Changing a nanobody against a Kineosporia phosphopantetheinyl transferase

The starting design is a 118-residue nanobody set against a 4'-phosphopantetheinyl transferase superfamily protein from Kineosporia, possibly one domain of it. All structures and binding outcomes here are computational predictions, not experimental measurements.

Target: MPEARTTPEPTLTSIPPAGAHPAPAGSAVEIWWARVDVGNLSDDTRTRLASDLDESRTAKIERYRRAEDRDRGLAAHSLLRRVLTSVTGTPPAELDLGSFCITCNEHGHGKPYLSSGDGARPVELNLSHSGEIVIVALAAPGVQIGVDVEQSRTVDWDAMRSSIFADQEWAATERRTDREHRRLFTWARKESSVKASGHGLSLPLRGVVTVEETEGTWSASMPQGVGRVAGADLDLGPDVAAAVAVLRESGWPEPPALHQVEIG

Starting nanobody: QVQLQESGGGLVQAGGSLRLSCAASAADFRSYFLGWYRQAPGKERAAAAAALPDGSTSAADSVKGRFTISRDNAKNTVYLQMNSLKPEDTAVYYCAAFRFGGDGYDYWGQGTQVTVSS

Here is the predicted structure of the unmutated complex.
């Protein structure tokens, strides 16, 4: 029998009440995540999750044709807003969330951010979701953070591998029995990195070459003079590839804090 | 939640050219990896070309230099320009879209037939 690859399940955490959770300080990073039975949430759960969202977000989610996509959207955005509420005290549907695209130098699309009434940014955030997994990352104001999660699946890389992977990255996976999982981790590292900078996929992913540092940590030089990221892989189970990145020149002193929550 | 519709296939003489189009209904089209795949009779479906969100493109060795993929994010459309066509290019051509994250599914069109006569 092959040896189990899972670690013990983390203890489930409740999201603190409104205003009861301080924002991360310094270089600390918090990860709030859930595994959600997408497509199978009860109507009561869907209603409860939807009550956390504003009308614009609710309308976007309702246009999804698949129940799985709608449930994932409800769960991801409810989680985001409840975690932000725990920090700010602002009711979830009243949070002033915006987006900014550094490539276009415009608001209205791009990386999400939270504003307070005086224009300050009380906490940095990023979110991702894939399959059954929803994830929110928090950091102190001014800490440029990105997070990405990919639930395992077979991917046909053939036509795009040279555009995504440096040759040495691809070659490093060829002999591994877990090569599909490792390729998803490499993708998650690259995606979290470009989300940290705010550029997203407008940056050439082949140019985001990750380097192992120590157990589960990595770094990358970003293309086009963007700078460097420090990153960590997130252990969310054997079927998940997930990573967090912060735009900074050196690593951070504490590993990310993981908080698994129950949704549904 | 992505629908793909190919057009532009047909019968063409060897050495000729053809341009395939794929119209997409997607809320965030520019975030998708787009590709053209083909399936010749009796063969497995194989990747022909890809266009990434950063504007980069790539093509399989068998069509490199002859096929060019492009994307128009304003029109939610991806194209495949096929030049110097050979009988072995005869296949059903599929447009595909996928994004890591989200629902985890790859989206495919219904396919368009390209037949290259000698």
């Amino acid at each position: 029998m092959p040896e189990a690859r899972t670690t013990p399940e983390p203890t489930l955490t409740s999201i603190p009440p409104a205003g009861a959770h301080p924002a991360p300080a310094g270089s600390a990073v918090e990860i709030w995540w859930a595994r959600v039975d997408v497509g199978n949430l009860s109507d009561d759960t869907r209603t409860r999750l939807a009550s956390d969202l504003d009308e614009s977000r609710t309308a976007k989610i309702e246009r999804y044709r698949r129940a799985e996509d709608r449930d994932r959207g409800l769960a991801a955005h409810s989680l985001l807003r409840r975690v932000l509420t725990s920090v700010t005290g602002t009711p979830p549907a009243e949070l002033d969330l915006g987006s900014f695209c550094i490539t276009c130098n415009e608001h209205g699309h791009g990386k999400p951010y939270l504003s307070s009434g005086d224009g300050a940014r009380p906490v940095e955030l990023n979110l991702s979701h894939s399959g059954e997994i929803v994830i929110v990352a928090l950091a102190a104001p001014g800490v440029q953070i990105g997070v990405d999660v990919e639930q395992s699946r077979t991917v046909d890389w053939d036509a795009m591998r040279s555009s995504i992977f440096a040759d040495q990255e691809w070659a490093a996976t060829e002999r591994r029995t877990d090569r599909e999982h490792r390729r998803l981790f490499t993708w998650a590292r690259k995606e979290s990195s470009v989300k940290a900078s705010g550029h997203g996929l407008s940056l050439p992913l082949r140019g985001v070459v990750t380097v192992e540092e120590t157990e589960g940590t990595w770094s990358a030089s970003m293309p086009q003079g963007v700078g460097r990221v420090a990153g960590a892989d997130l252990d969310l189970g054997p079927d998940v590839a997930a990573a967090v990145a912060v735009l900074r020149e050196s690593g951070w002193p504490e590993p990310p804090a993981l908080h698994q929550v129950e949704i549904g | 939640q992505v629908q793909l519709q190919e057009s532009g296939g047909g019968l063409v003489q060897a050495g000729g050219s053809l341009r395939l189009s794929c119209a997409a209904s997607a809320a965030d089209f520019r975030s998708y990896f787009l590709g053209w795949y083909r399936q010749a009779p009796g063969k497995e479906r194989a990747a022909a070309a890809a266009a990434l969100p950063d504007g980069s493109t790539s093509a399989a060795d068998s069509v490199k230099g002859r096929f060019t993929i492009s994307r128009d994010n304003a029109k939610n459309t991806v194209y495949l320009q096929m030049n110097s066509l050979k009988p072995e290019d005869t296949a059903v051509y599929y447009c595909a879209a996928f994004r890591f994250g989200g629902d985890g599914y790859d989206y495919w069109g219904q396919g368009t037939q390209v037949t290259v006569s000698s």

Numbering runs sequentially along each chain and follows no antibody scheme. The nanobody's CDR3 lays Phe100 against a largely hydrophobic target patch that includes Val155, Trp157, Leu184 and Trp187, while the backbone of Gly101 and Gly102 forms hydrogen bonds nearby. Phe33 in CDR1 and Leu52 in CDR2 rest on target Met160 and Ile164. Each mutant is made from, and compared with, the best design so far, called the current lead.

1. Q: Nanobody Tyr105, in CDR3, packs against target Arg66. What does Y105W do? A: The mutant is inferior by the score, so Tyr105 stays. The model cannot place it with confidence; perhaps the larger indole ring fits poorly beside Arg66.

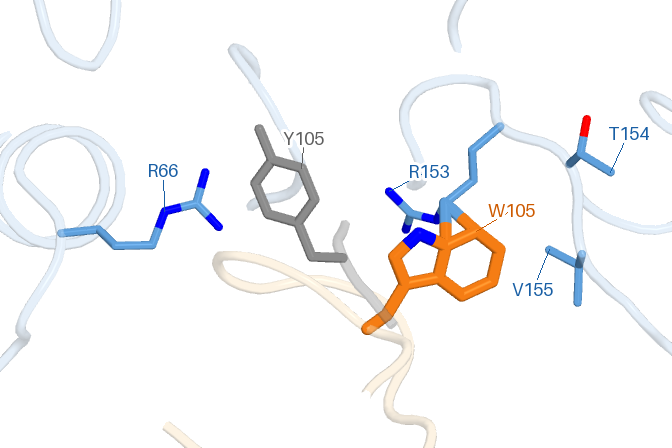
Y105W near Arg66, Arg153, Thr154 and Val155, with the old side chain gray, the new one orange and target residues blue. These views use one predicted model apiece and draw its polar contacts as dashes; the text counts only contacts that most of the models share.

2. Q: In CDR3, the Gly102 backbone hydrogen-bonds to target Arg72, His129 and Gly131, and Asp106 forms a salt bridge with target Arg153. How do G102S and D106W fare together? A: They are superior by the score and become the current lead. Ser102 keeps the His129 and Gly131 bonds but loses Arg72. Trp106 trades the salt bridge for a hydrogen bond to the target's Thr154 backbone and packing on Asp156 and Met160. Nanobody Tyr37 gains a bond to Asp156, while some packing on target Ala159 and Ile164 disappears. The indole's broad surface may outweigh these losses, though neither change is tested alone.

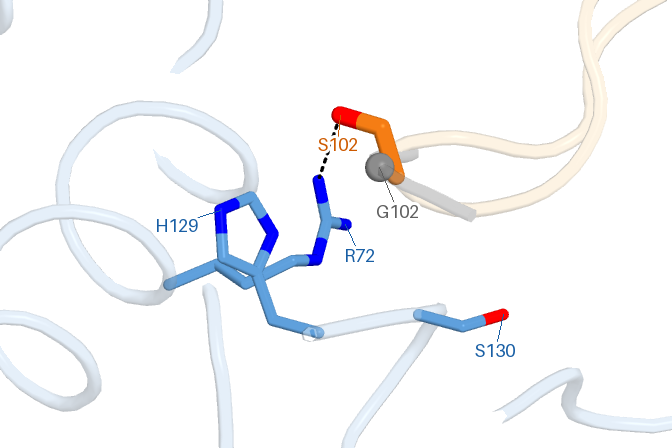
G102S with target Arg72, His129 and Ser130.

3. Q: Ser31 in CDR1 grazes target Leu201, and Arg99 in CDR3 grazes target Arg153. What follows from S31I with R99E? A: By the score the pair is inferior, and it is dropped. The nanobody adopts a different pose, with Ile31 against target His109 and Glu99 just reaching His109 and Gly110. Either the added hydrophobic group or the charge reversal could drive the shift.

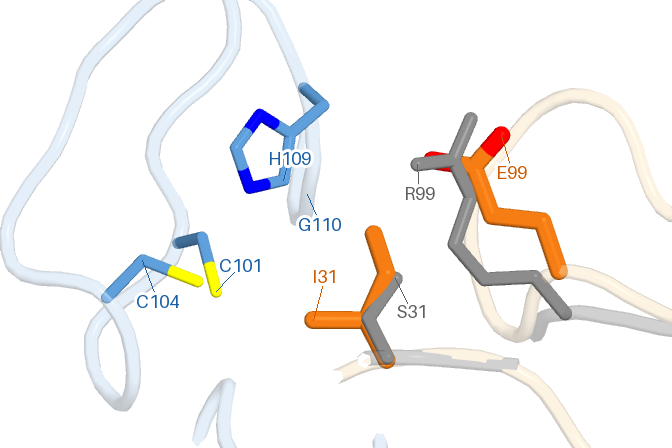
S31I and R99E near target Cys101, Cys104, His109 and Gly110, with the old binder laid onto the new pose.

4. Q: Tyr105 lies on target Arg66, and Trp106 contacts target Thr154, Asp156 and Met160. What about Y105K with W106F? A: This mutant is far inferior by the score and is discarded. No reliable pose emerges. Phenylalanine is smaller than tryptophan and lacks its ring NH, which may matter, but the lysine's share cannot be separated.

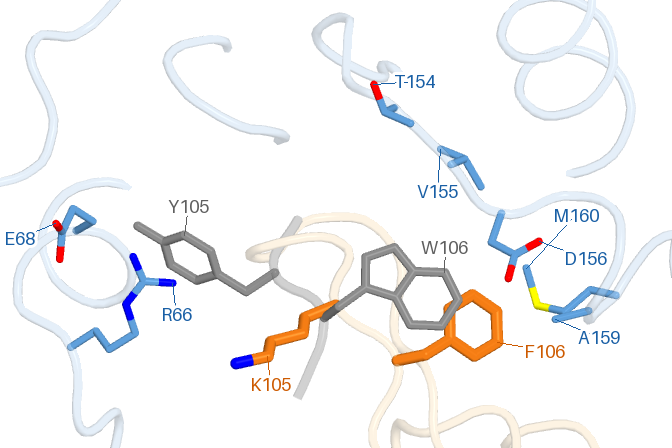
W106F and Y105K with target Arg66, Glu68, Thr154, Val155, Asp156, Ala159 and Met160.

5. Q: Ser31 has only slight contact with target Leu201. How does S31R compare? A: It comes out inferior by the score, leaving the current lead in place. Arg31 also just brushes Leu201, so the contacts do not explain the decline.

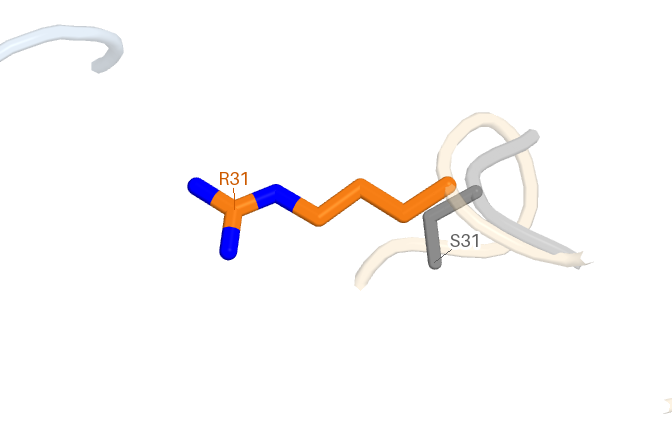
S31R, with no target residue close enough to be drawn.

6. Q: Thr57 in CDR2 has no steady target contact, and Tyr105 packs on target Arg66. What do T57Y and Y105R bring? A: Superior by the score, this mutant takes over as the current lead. Tyr57 lightly touches target Ser163. Arg105 still packs on Arg66, despite their like charges, and forms salt bridges with target Glu68 and Asp69. Pairing with this acidic helix is a plausible source of the gain, although Tyr57 may contribute.

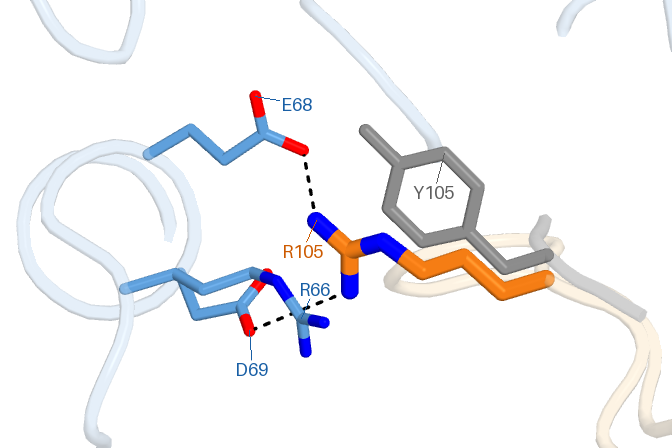
Y105R with target Arg66, Glu68 and Asp69.

7. Q: Ser56 in CDR2 sits at the edge of contact with target Ser163. What happens with S56F? A: The result is far inferior by the score, and Ser56 is retained. The pose becomes uncertain, possibly because a phenyl ring is too bulky for this polar spot.

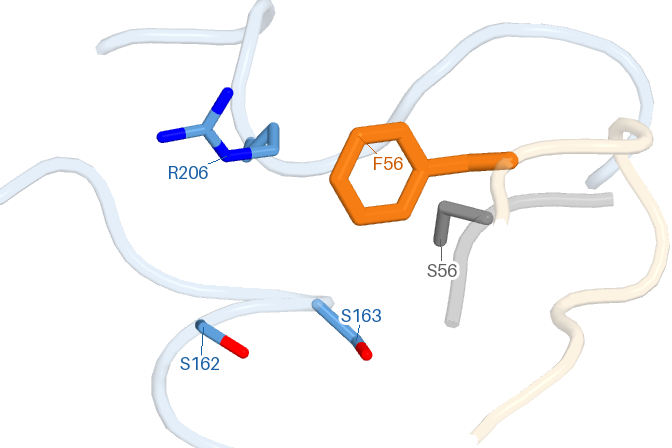
S56F with target Ser162, Ser163 and Arg206.

8. Q: Ser31 still skims target Leu201. How does S31R fare with Tyr57 and Arg105 present? A: This time it is superior by the score and joins the current lead. Arg31 now comes just within reach of target Glu191 as well as Leu201. Charge attraction may help, but such faint contact explains little. The same change can evidently fare differently in another background.

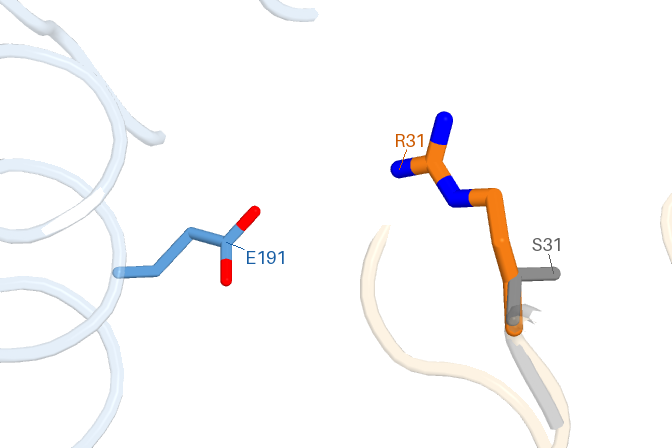
S31R with target Glu191.

9. Q: Leu52 packs on target Ser163, and Phe100 on target Glu150, Val155, Trp157, Met160, Ile164, Leu184 and Trp187. What do L52R and F100N do? A: The mutant is far inferior by the score and is set aside. It has no dependable placement. A small polar amide probably cannot replace a ring among these hydrophobic residues, and the long, charged Arg52 may add trouble.

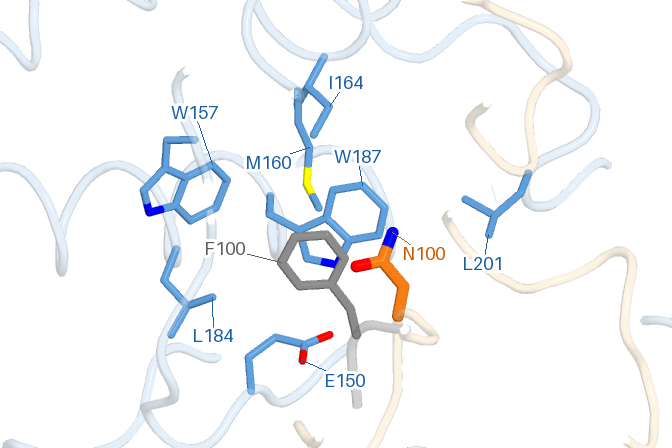
F100N near target Glu150, Trp157, Met160, Ile164, Leu184, Trp187 and Leu201, with the mutant laid onto the earlier design's pose.

10. Q: Arg30 in CDR1 makes no lasting target contact, while Phe100 occupies the hydrophobic patch. What comes of R30Q with F100D? A: Far inferior by the score, these changes are not kept. The model again settles on no trustworthy pose. Asp100 is the likelier cause, since it would bury a negative charge near target Glu150, but it is not isolated.

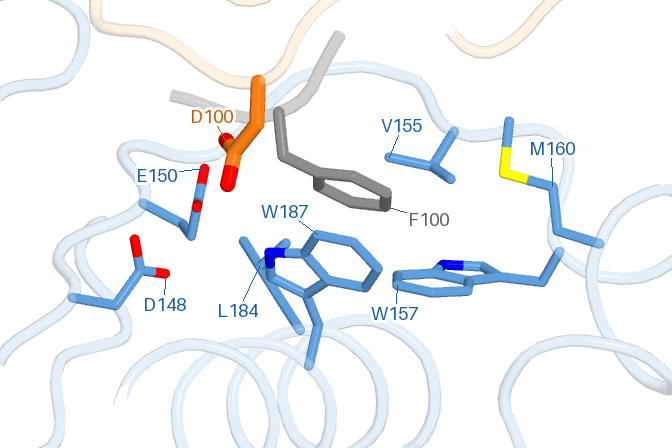
F100D near target Asp148, Glu150, Val155, Trp157, Met160, Leu184 and Trp187, with the mutant laid onto the earlier design's pose.

11. Q: Ser58 in CDR2 hydrogen-bonds to the backbone of target Ala159, and Asp103 in CDR3 lies near the like-charged target Asp69. How do S58R and D103E fare? A: By the score they are far inferior, so both are dropped. The binding position is unresolved. Arginine may be too long to preserve the serine's bond, and glutamate keeps the negative charge; either could be responsible.

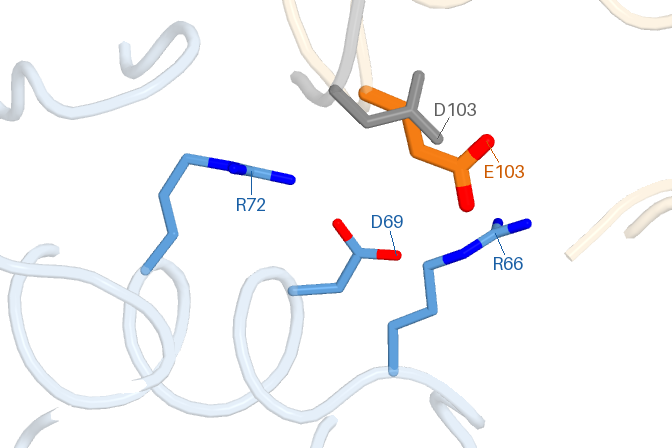
D103E near target Arg66, Asp69 and Arg72, with the mutant laid onto the earlier design's pose.

12. Q: Leu52 rests against target Ser163. What is the effect of L52G? A: The mutant is superior by the score and becomes the current lead. Gly52 hardly meets Ser163, but nanobody Ala50 regains its packing on target Ala159, and the Tyr57 backbone bonds to target Ser162. Removing the side chain seems to let CDR2 settle against this helix.

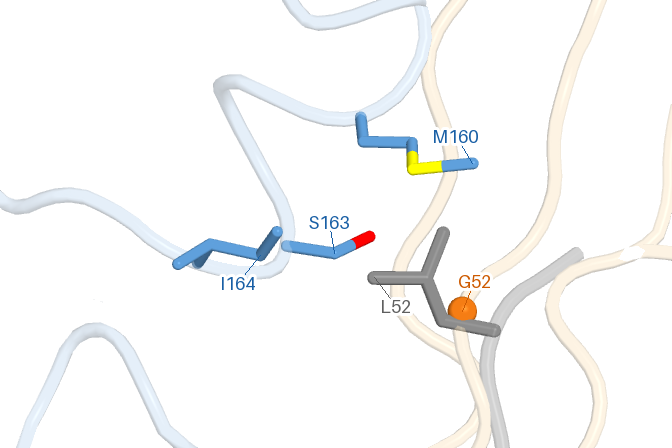
L52G with target Met160, Ser163 and Ile164.

13. Q: The Gly101 backbone hydrogen-bonds to target Glu150. What does G101A do? A: The two designs are about level by the score, and Gly101 stays. Ala101 preserves the bond, although nanobody Tyr57 loses its link to target Ser162. There appears to be room for a methyl group.

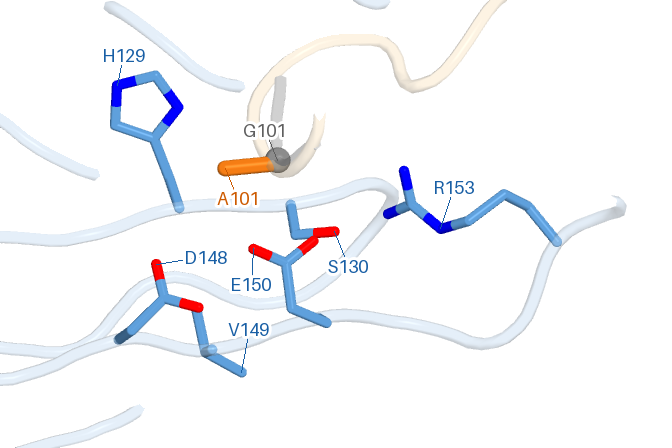
G101A with target His129, Ser130, Asp148, Val149, Glu150 and Arg153.

14. Q: Starting again from Gly101 and its bond to target Glu150, what does G101Y do? A: It is far inferior by the score and is not carried forward. Tyr101 packs on target Glu191, but the Glu150 bond is gone. Nanobody Phe33 gains contact with target Ser163, while Phe98 leaves target Arg153 and Arg105 loses its salt bridge to target Asp69. The large ring probably displaces CDR3.

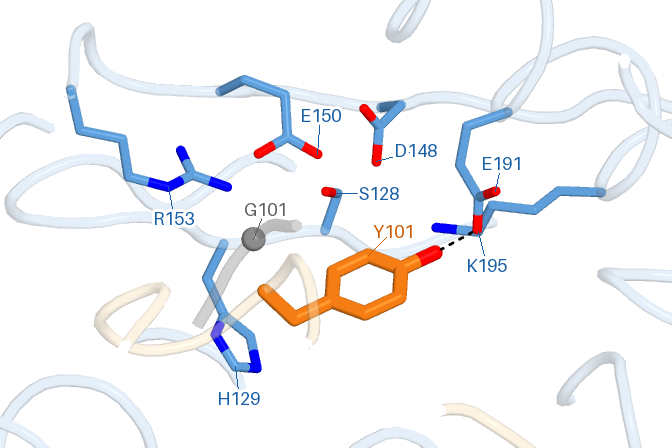
G101Y with target Ser128, His129, Asp148, Glu150, Arg153, Glu191 and Lys195.

The best design overall is mutant 12, carrying S31R, L52G, T57Y, G102S, Y105R and D106W. It is far superior to the start by the score, and its interface is predicted with confidence.

Final nanobody: QVQLQESGGGLVQAGGSLRLSCAASAADFRRYFLGWYRQAPGKERAAAAAAGPDGSYSAADSVKGRFTISRDNAKNTVYLQMNSLKPEDTAVYYCAAFRFGSDGRWYWGQGTQVTVSS

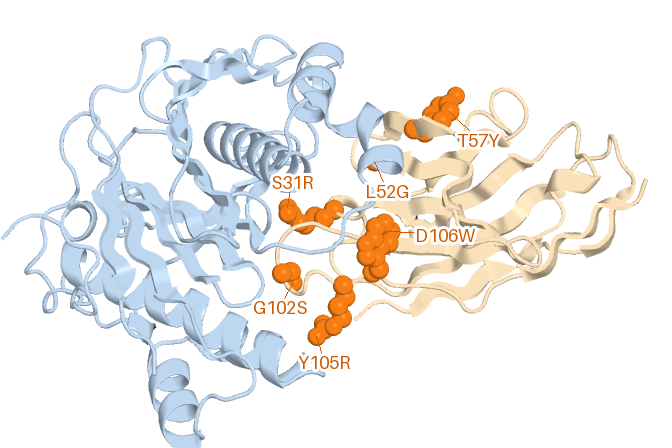
The whole final complex, with the target pale blue, the binder pale orange and side chains that differ from the start as orange spheres.

For this target, the predictions favor an aromatic core: nanobody Phe100, flanked by Phe33, Phe98 and Trp106, covering the target surface around Val155, Trp157, Met160, Ile164 and Trp187. They favor small residues at nanobody positions 101 and 102, whose backbone bonds to target Glu150, His129 and Gly131. In CDR2, they favor glycine at 52 and serines at 56 and 58, which hydrogen-bond to target Ser163 and Ala159 in the final model. Around the core, nanobody Arg105 pairs with target Glu68 and Asp69, and Arg31 forms a salt bridge with target Glu191 in that model, though its benefit depends on the background. The predictions argue against large rings at nanobody positions 56 and 101 and tryptophan at 105. Less firmly, because the changes come in pairs, they also disfavor polar replacements for Phe100 and arginine at 52 or 58.